# Nanobody variants against a halobacterial FAS1-like dehydratase domain

The target was a FAS1-like dehydratase domain-containing protein from Halobacteria.

Target sequence: MDVSLPPEEGDTYTYERTFTTEEVESFAELSHDDQPVHSVPDDEGRLMVQGLLTATLPTAIGSALGVLAYHMDNHFHRPVYTGEPITCETTLTDVEERDDRYDIRGENVCTNADGEEVLTGSFEGVVWKE

Starting nanobody, numbered sequentially along the chain: ELQLVESGGGLVQAGGSLTVSCAASGFTFGILLMGWSRQAPGKERELVAMIFGDGIIYYADTVEGRFTISRDNAKNTLYLQMNSLKPEDTAMYYCVAIAVASWTPISPLHFYWGQGTQVTVSG

Predicted structure:
Amino acid sequence: MDVSLPPEEGDTYTYERTFTTEEVESFAELSHDDQPVHSVPDDEGRLMVQGLLTATLPTAIGSALGVLAYHMDNHFHRPVYTGEPITCETTLTDVEERDDRYDIRGENVCTNADGEEVLTGSFEGVVWKE
Amino acid sequence: ELQLVESGGGLVQAGGSLTVSCAASGFTFGILLMGWSRQAPGKERELVAMIFGDGIIYYADTVEGRFTISRDNAKNTLYLQMNSLKPEDTAMYYCVAIAVASWTPISPLHFYWGQGTQVTVSG
């Protein structure tokens, strides 16, 4: 992921991850989520990935940019399974420069290998000048 | 390797307040979230609160409105302010984190746990 500052309207960033069964199991322990889909493999040996774990994809992009988000909407459209590469793309749709910060709006779209959207969302946040 | 060390636990009267801290040290490339998990004797662990790397916060229903998570990035320290404590809040409180060693697509998630700090609510 290549991050350049200052942020500019129209900038796009991508981050890809393939979640493992070990990661899903570890998150289930952390999150107290013991639903069978996250702990009992399906016929192909896969686990369904928790929505909050999938949400770490746009968080990784936001963290690399130094964004402090104060609002985020996430919409989960399809299940995500372990072993599937998922690509998240963040687009900065609005950047307004202030004396001490940038006010930022953006969109997040995560897709599976078939190009199907698994998560879409938007956010508002700030990047402090320092 | 990221290390998490909790402190601030102790004995507190019901209705009281307590703040626990988690000092993070060591090498890591990207922290995706930090949080607090707790485990009462004979019970499963319960995620209490977490804060994502971009600042988004999540609370368990059992503590929302009573507990506040915060992070001091300058000190690399995570806090949990616990108010209106109840006996059912008695537990070992663990600092937890999820991080990556690099932003490459193959980099696995690493899960970290501290050794815990005991909070006991009497009364």

All structures and binding effects described here, however plausible, were computed rather than measured.

## 1. F52H/G53R/W103Y/L109H

F52H/G53R/W103Y/L109H was predicted to impair binding severely, and the starting design remained the parent. In that design, binder Phe52 lay against target Thr56 and Thr59, binder Trp103 against target Met1, Tyr15 and Ala60, and binder Leu109 against target Arg17, Phe19 and Glu23. The mutant had no reliable pose. Making several nonpolar contacts more polar may have contributed, as may replacing a glycine with a bulky arginine.

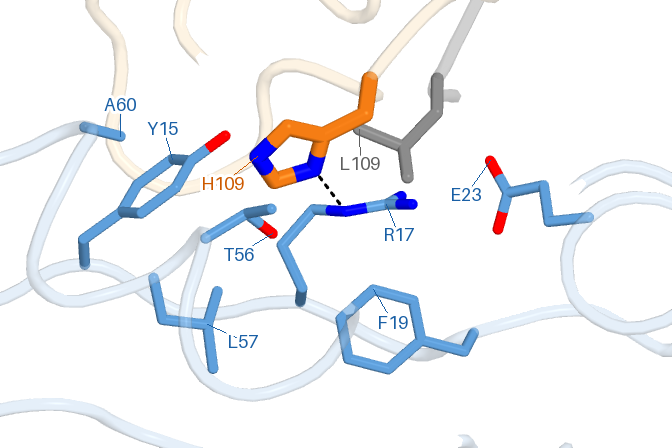
L109H near target Arg17, Phe19 and Glu23, with the old side chain in gray, the new one in orange and target residues in blue. Here and below, any dashes link polar atoms that lie close in one sampled model; some don't hold up in repeat predictions, and the text doesn't count them.

## 2. L32Q/L33N

The L32Q/L33N mutant ranked far lower than the parent and was dropped. In the binder's CDR1, Leu32 had rested on target Ala60, while its neighbor Leu33 had grazed target Phe27 and Thr56. The mutant could not be placed with confidence. Amides probably suited this helical surface poorly, since burying them is costly without hydrogen-bond partners.

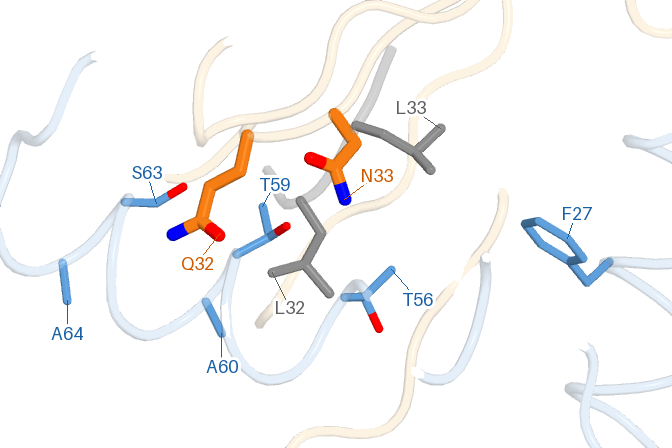
L32Q/L33N with target Phe27, Thr56, Thr59 and Ala60.

## 3. W103F/F111Y

W103F/F111Y was expected to reduce affinity sharply and was not kept. The edits altered two CDR3 aromatics, including Phe111, which had covered Glu23, Ser26 and Phe27 on a target helix. Both were chemically conservative, and with no trustworthy pose, the contacts did not explain so large a loss.

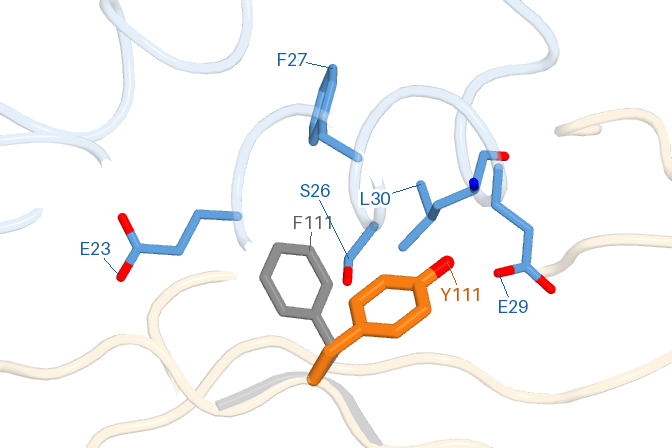
F111Y beside target Glu23, Ser26 and Phe27.

## 4. I31H/F52R

Predicted to be strongly deleterious, I31H/F52R was discarded. Binder Ile31 had only brushed target Ser63, whereas binder Phe52 had sat against target Thr56 and Thr59. Placing a long, charged arginine on that uncharged patch seemed the likelier problem, although no dependable model of the complex emerged.

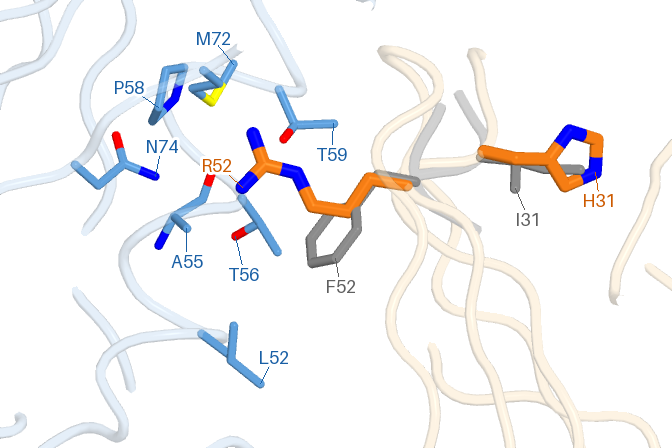
I31H/F52R with target Ala55, Thr56, Thr59 and Met72.

## 5. I98V/P108W/L109K/F111N

I98V/P108W/L109K/F111N ranked far below the parent, which was retained. Binder Ile98, Leu109 and Phe111 had together covered a target patch that included Phe19, Phe27 and Leu30, while binder Pro108 was peripheral. The mutant's placement was uncertain. Shortening one hydrophobic side chain and making two others polar plausibly stripped away that cover.

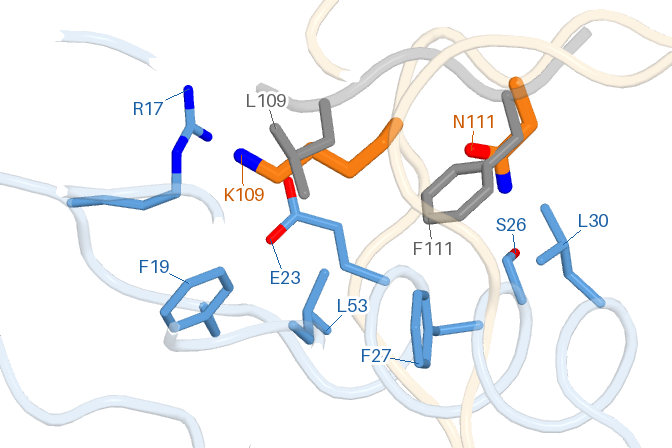
L109K and F111N near target Phe19, Glu23, Phe27 and Leu30.

## 6. W103G

The single edit W103G was predicted to improve binding, and this mutant became the parent. Binder Trp103 had touched target Met1, Tyr15 and Ala60, whereas glycine made no persistent contact. Elsewhere, binder Ser37 gained a hydrogen bond to the backbone of target Leu30, and binder Pro105 moved from target Glu16 to Tyr15. Binder Arg45 lost its salt bridge to target Glu29, and binder Leu47 its contact with target Leu30. Removing the large ring may have let the nanobody settle differently, but these mixed changes did not clearly explain the gain.

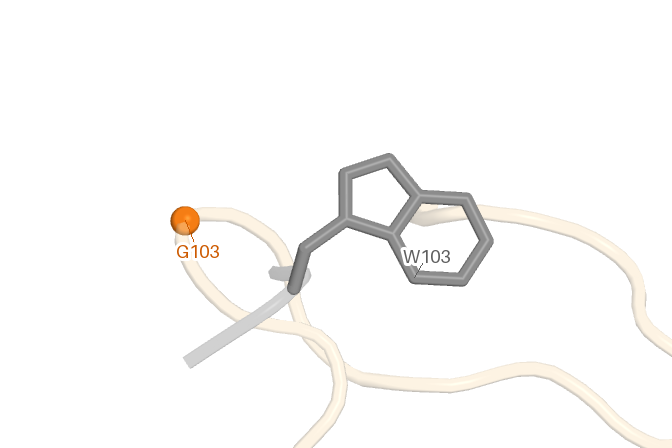
W103G, with no target residue near enough to be drawn.

## 7. P105R/F111G

P105R/F111G was predicted to be very harmful and was set aside. Binder Pro105 had leaned on target Tyr15, its backbone hydrogen-bonding to target Tyr15 and Arg17. Glycine at binder position 111 removed the ring that had met target Glu23, Ser26 and Phe27. No credible pose was obtained. Besides sacrificing contact, both edits could have made CDR3 floppier.

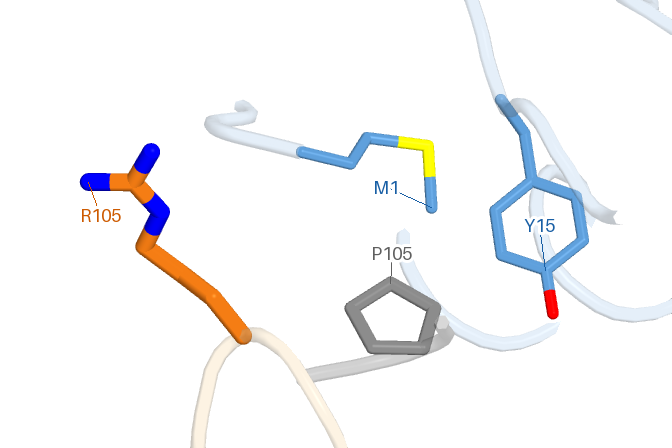
P105R beside target Met1 and Tyr15.

## 8. F52Q/I106N

F52Q/I106N was expected to enhance affinity, and both edits were carried forward. Binder Phe52 had lain against target Ala55, Thr56 and Thr59. The glutamine kept contact with target Thr59, reached target Met72, and hydrogen-bonded to target Asn74 and the Ala55 backbone. Binder position 106 stayed marginal, while binder Leu32 gained target Thr59. Binder Ser37 lost its hydrogen bond, and binder Ile56 left target Ala69 and His71. A neutral amide at 52 may have satisfied polar groups that a phenyl ring could not, though the edit was never tested alone.

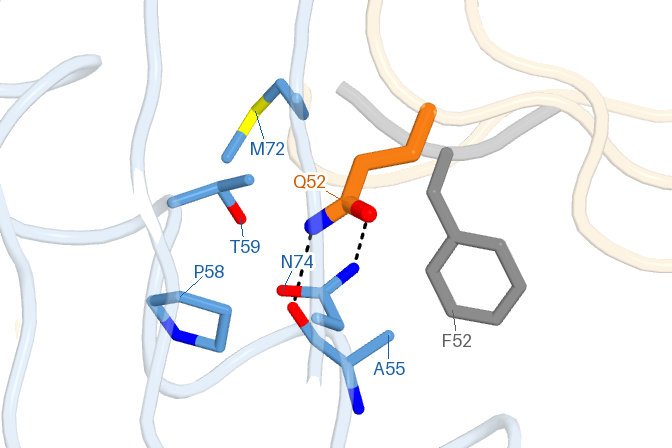
F52Q among target Ala55, Thr59, Met72 and Asn74.

## 9. I56G/G103W

I56G/G103W ranked higher and became the parent. Binder Ile56 had no lasting contact by then, and its replacement only skimmed target Met72. The restored binder Trp103 met target Met1, Ala60, Ser63 and Ala64, a more helical footprint than before. Binder Ser37 regained its hydrogen bond, binder Met50 and Asp54 picked up target Leu52 and Thr59 respectively, and binder Leu32 lost target Thr59. Since removing this tryptophan had earlier been favorable, either its value depended on the surrounding sequence or I56G supplied the gain.

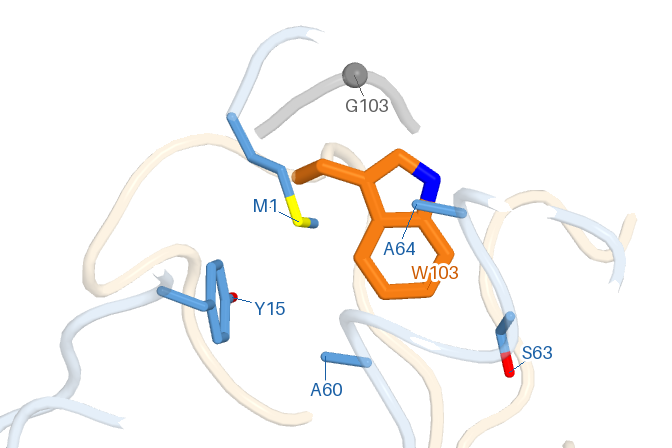
G103W with target Met1, Ala60, Ser63 and Ala64.

## 10. Y58W/S107G

Y58W/S107G was predicted to impair binding and was not adopted. Either ring at binder position 58 contacted target Leu52, and binder Gly107 preserved the main-chain hydrogen bond to target Arg17. Binder Met50, however, lost its hold on target Leu52. The larger ring may have displaced it, or the glycine may have loosened CDR3.

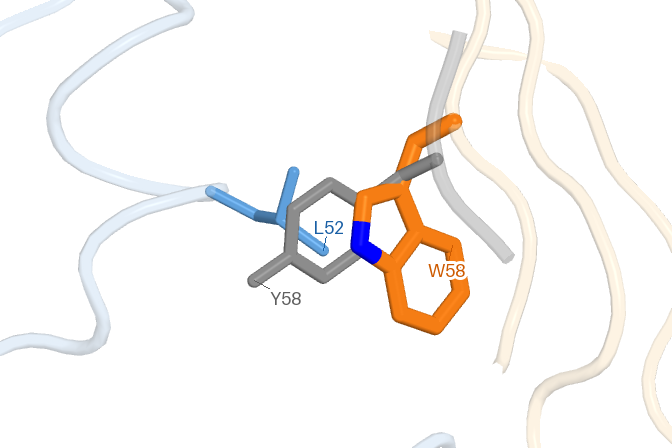
Y58W next to target Leu52.

## 11. L32Q/Q52L/D54Q/N106I

A large drop in affinity was expected for L32Q/Q52L/D54Q/N106I, so the parent stood. In the parent, binder Leu32 contacted target Thr56 and Ala60, and binder Gln52 was only loosely engaged. Binder Asp54 and Asn106 paired backbone to backbone with target Ala69 and Glu16 respectively, and the asparagine also bonded to the backbone of target Thr18. The mutant gave no reliable pose. A polar group at 32 and the loss of the amide at 106 were both plausible costs.

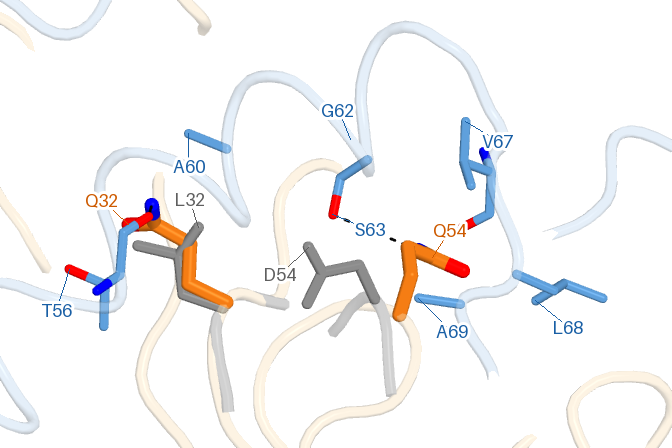
D54Q and L32Q near target Thr56, Ala60, Leu68 and Ala69.

## 12. V96F/N106Q

V96F/N106Q ranked much lower and was dropped. Binder Phe96 still touched target Leu30, as valine had, but binder Ser37 lost its bond to that residue's backbone. Binder Gln106 kept none of the asparagine's steady contacts with target Glu16, Arg17 and Thr18. An extra methylene may have put the amide out of register, and the phenyl ring may have crowded target Leu30.

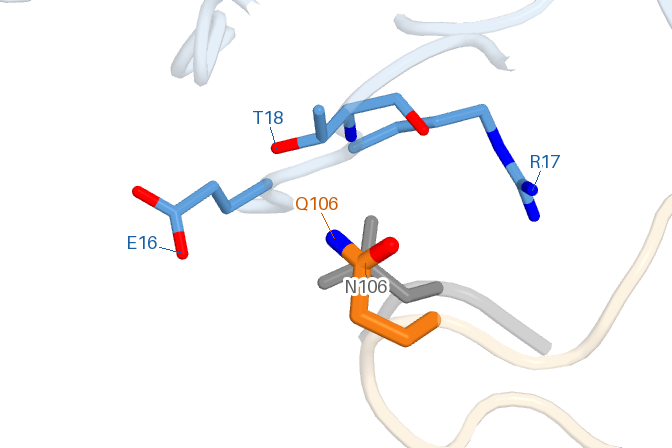
N106Q alongside target Glu16, Arg17 and Thr18.

## 13. W103R/S107Y

W103R/S107Y was predicted to be highly deleterious, leaving the parent unchanged. Binder Arg103 merely grazed target Met1 and Ala64, giving up the tryptophan's contact with target Ala60 and Ser63. Binder Tyr107 bonded through its backbone to target Tyr15 as well as Arg17, but binder Met50, Asp54 and Asn106 lost packing against target Leu52, Thr59 and Arg17 respectively. A charged group probably matched the target's alanine patch poorly, although the bulk at 107 could also have mattered.

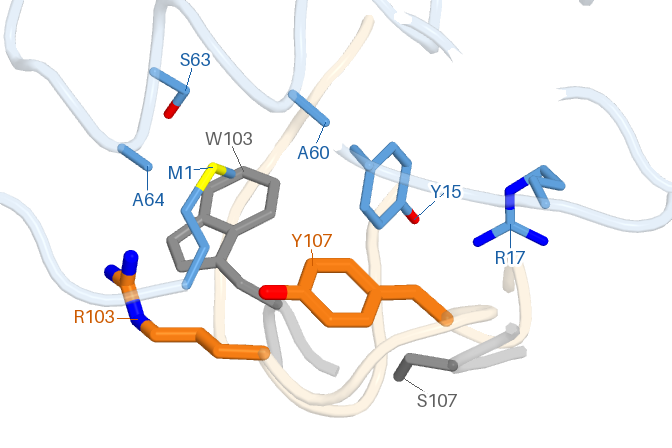
W103R/S107Y with target Met1, Tyr15, Arg17, Ala60 and Ala64.

## 14. D54L/T104I

D54L/T104I was predicted to be about neutral and was not carried forward. Binder Leu54 kept the backbone pairing with target Ala69 and rested on that residue instead of target Thr59 and Met72. Binder position 104 only brushed target Tyr15 either way. Binder Leu32 gained target Thr59, while binder Met50 lost target Leu52. The tolerance at 54 fitted a hydrogen bond that needed no particular side chain.

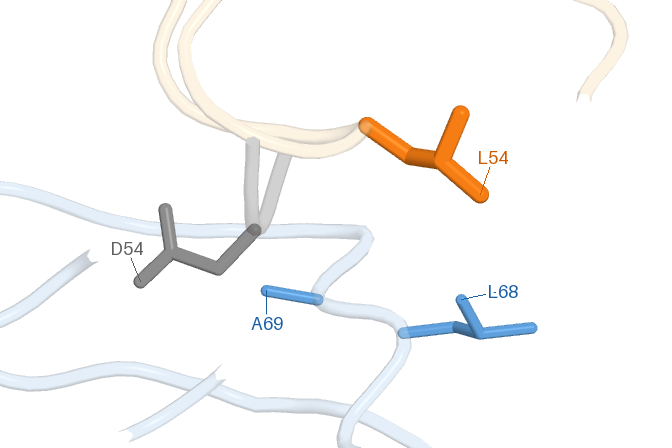
D54L beside target Leu68 and Ala69.

## 15. Y58V/S102L/P105M/L109S

Y58V/S102L/P105M/L109S was expected to reduce affinity greatly and was discarded. Binder Ser102 and Pro105 had been peripheral, but binder Tyr58 had covered target Leu52, and binder Leu109 had nestled among target Arg17, Phe19 and Glu23. Shrinking those two side chains seemed the likeliest cause, though the mutant could not be positioned reliably.

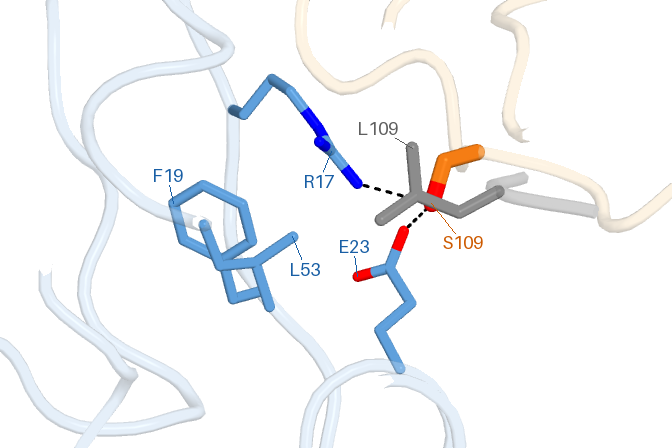
L109S near target Arg17, Phe19 and Glu23.

## 16. L32Q/Y58Q/W103P/N106I

The L32Q/Y58Q/W103P/N106I mutant ranked far lower and was not kept. Its edits removed nonpolar surface that had faced target Leu52, Thr56, Ala60 and Ala64, along with the amide that had bonded to target Thr18. Proline could also have distorted CDR3. Without a dependable pose or single edits, these effects could not be separated.

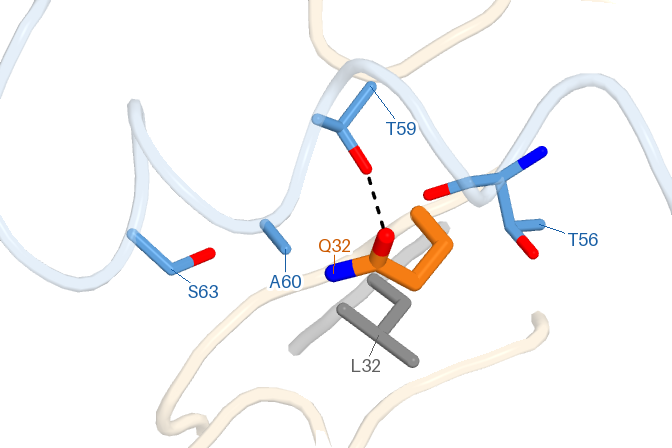
L32Q with target Thr56, Thr59, Ala60 and Ser63.

## 17. W103L/P105D/S107E/F111Y

W103L/P105D/S107E/F111Y was predicted to be beneficial and became the parent. Binder Leu103 retained target Ala60, Ser63 and Ala64 while releasing Met1. Where proline had made only glancing contact, binder Asp105 lay against target Glu16 and hydrogen-bonded to its backbone despite their like charges. Binder Glu107 kept the main-chain bond to target Arg17. Binder Tyr111 stayed on target Ser26 and Phe27, left Leu30, and bonded to the backbone of target Glu23.

Binder Leu32, Leu33 and Arg45 gained contacts with target Thr59, Leu52 and Glu29 respectively. Binder Asp54 lost target Thr59 and its backbone pairing with Ala69, and binder Ile98 lost target Leu30. The new hydrogen bonds may have outweighed these losses, but no edit could be credited alone, and F111Y had also appeared in the unfavorable mutant 3.

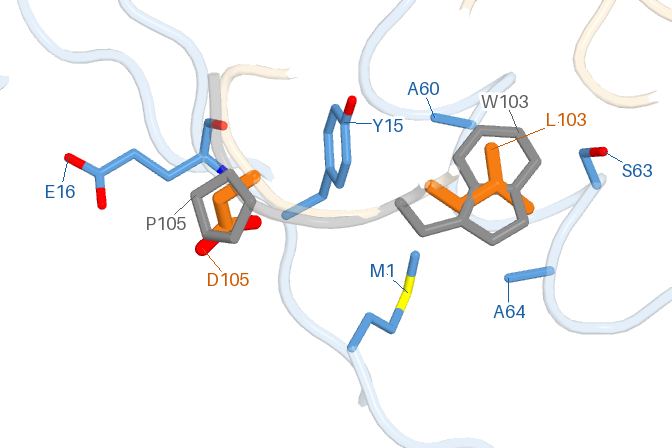
W103L and P105D with target Glu16, Ala60, Ser63 and Ala64.

## 18. D105K

D105K was predicted to be harmful, so aspartate stayed. Binder Lys105 replaced the like-charge pairing with a salt bridge to target Glu16, but lacked the hydrogen bond to its backbone. Binder Asn106 also lost its backbone pairing with target Glu16 and its contact with Arg17, and binder Leu103 left target Ser63. The fit of the loop along the target strand apparently mattered more than complementary charge.

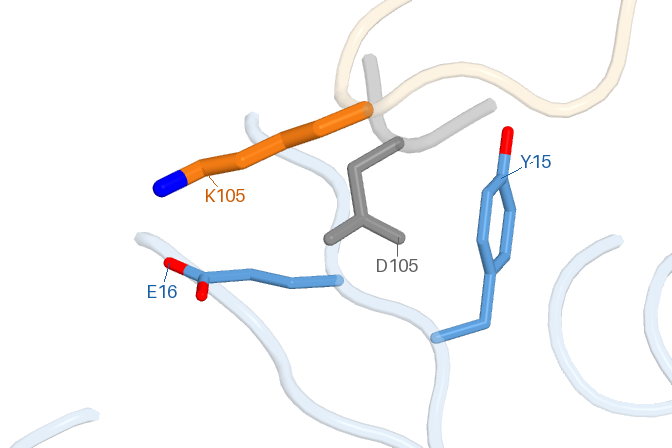
D105K beside target Tyr15 and Glu16.

## The final design and what the predictions favor

Mutant 17 was the best overall and ranked far higher than the start, from which it differed by F52Q/I56G/W103L/P105D/I106N/S107E/F111Y.

Final sequence: ELQLVESGGGLVQAGGSLTVSCAASGFTFGILLMGWSRQAPGKERELVAMIQGDGGIYYADTVEGRFTISRDNAKNTLYLQMNSLKPEDTAMYYCVAIAVASLTDNEPLHYYWGQGTQVTVSG

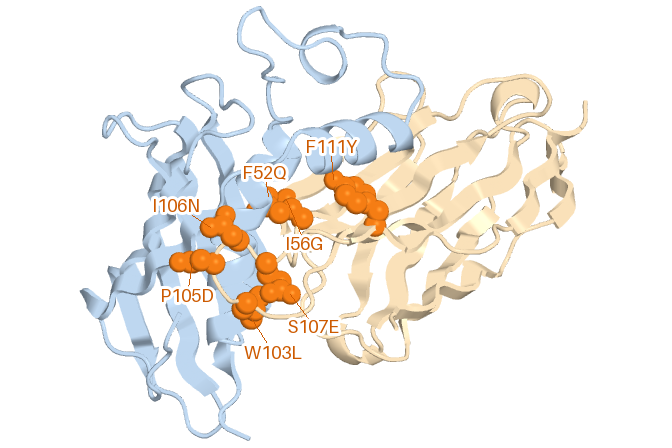
The final complex, with the target in pale blue, the binder in pale orange and side chains that differ from the start as orange spheres.

The predictions favored hydrophobic cover for the target's helices. Binder Leu32 and Leu103 flanked target Ala60, and binder Leu33, Met50 and Tyr58 surrounded target Leu52. Binder Ile98, Leu109 and Tyr111 covered the region of target Phe19 and Phe27, while binder Leu47, Val96 and Trp113 met target Leu30. Binder position 103 appeared to depend on context, since glycine, tryptophan and leucine each featured in a higher-ranking mutant.

They also favored polar side chains able to reach the target's backbone: glutamine at binder position 52 for target Ala55, aspartate at 105 for target Glu16, asparagine at 106 for target Thr18, and tyrosine at 111 for target Glu23.

The binder changes to avoid, judged mostly from combined edits, were polar replacements for Leu32 or Leu109, loss of the ring at 111, replacement of Tyr58 or Asn106, extra bulk at 96, and arginine at 52 or 103. Lysine at 105, tested alone, suggested that a salt bridge was not worth the loss of CDR3's modelled hydrogen bonds to the target strand.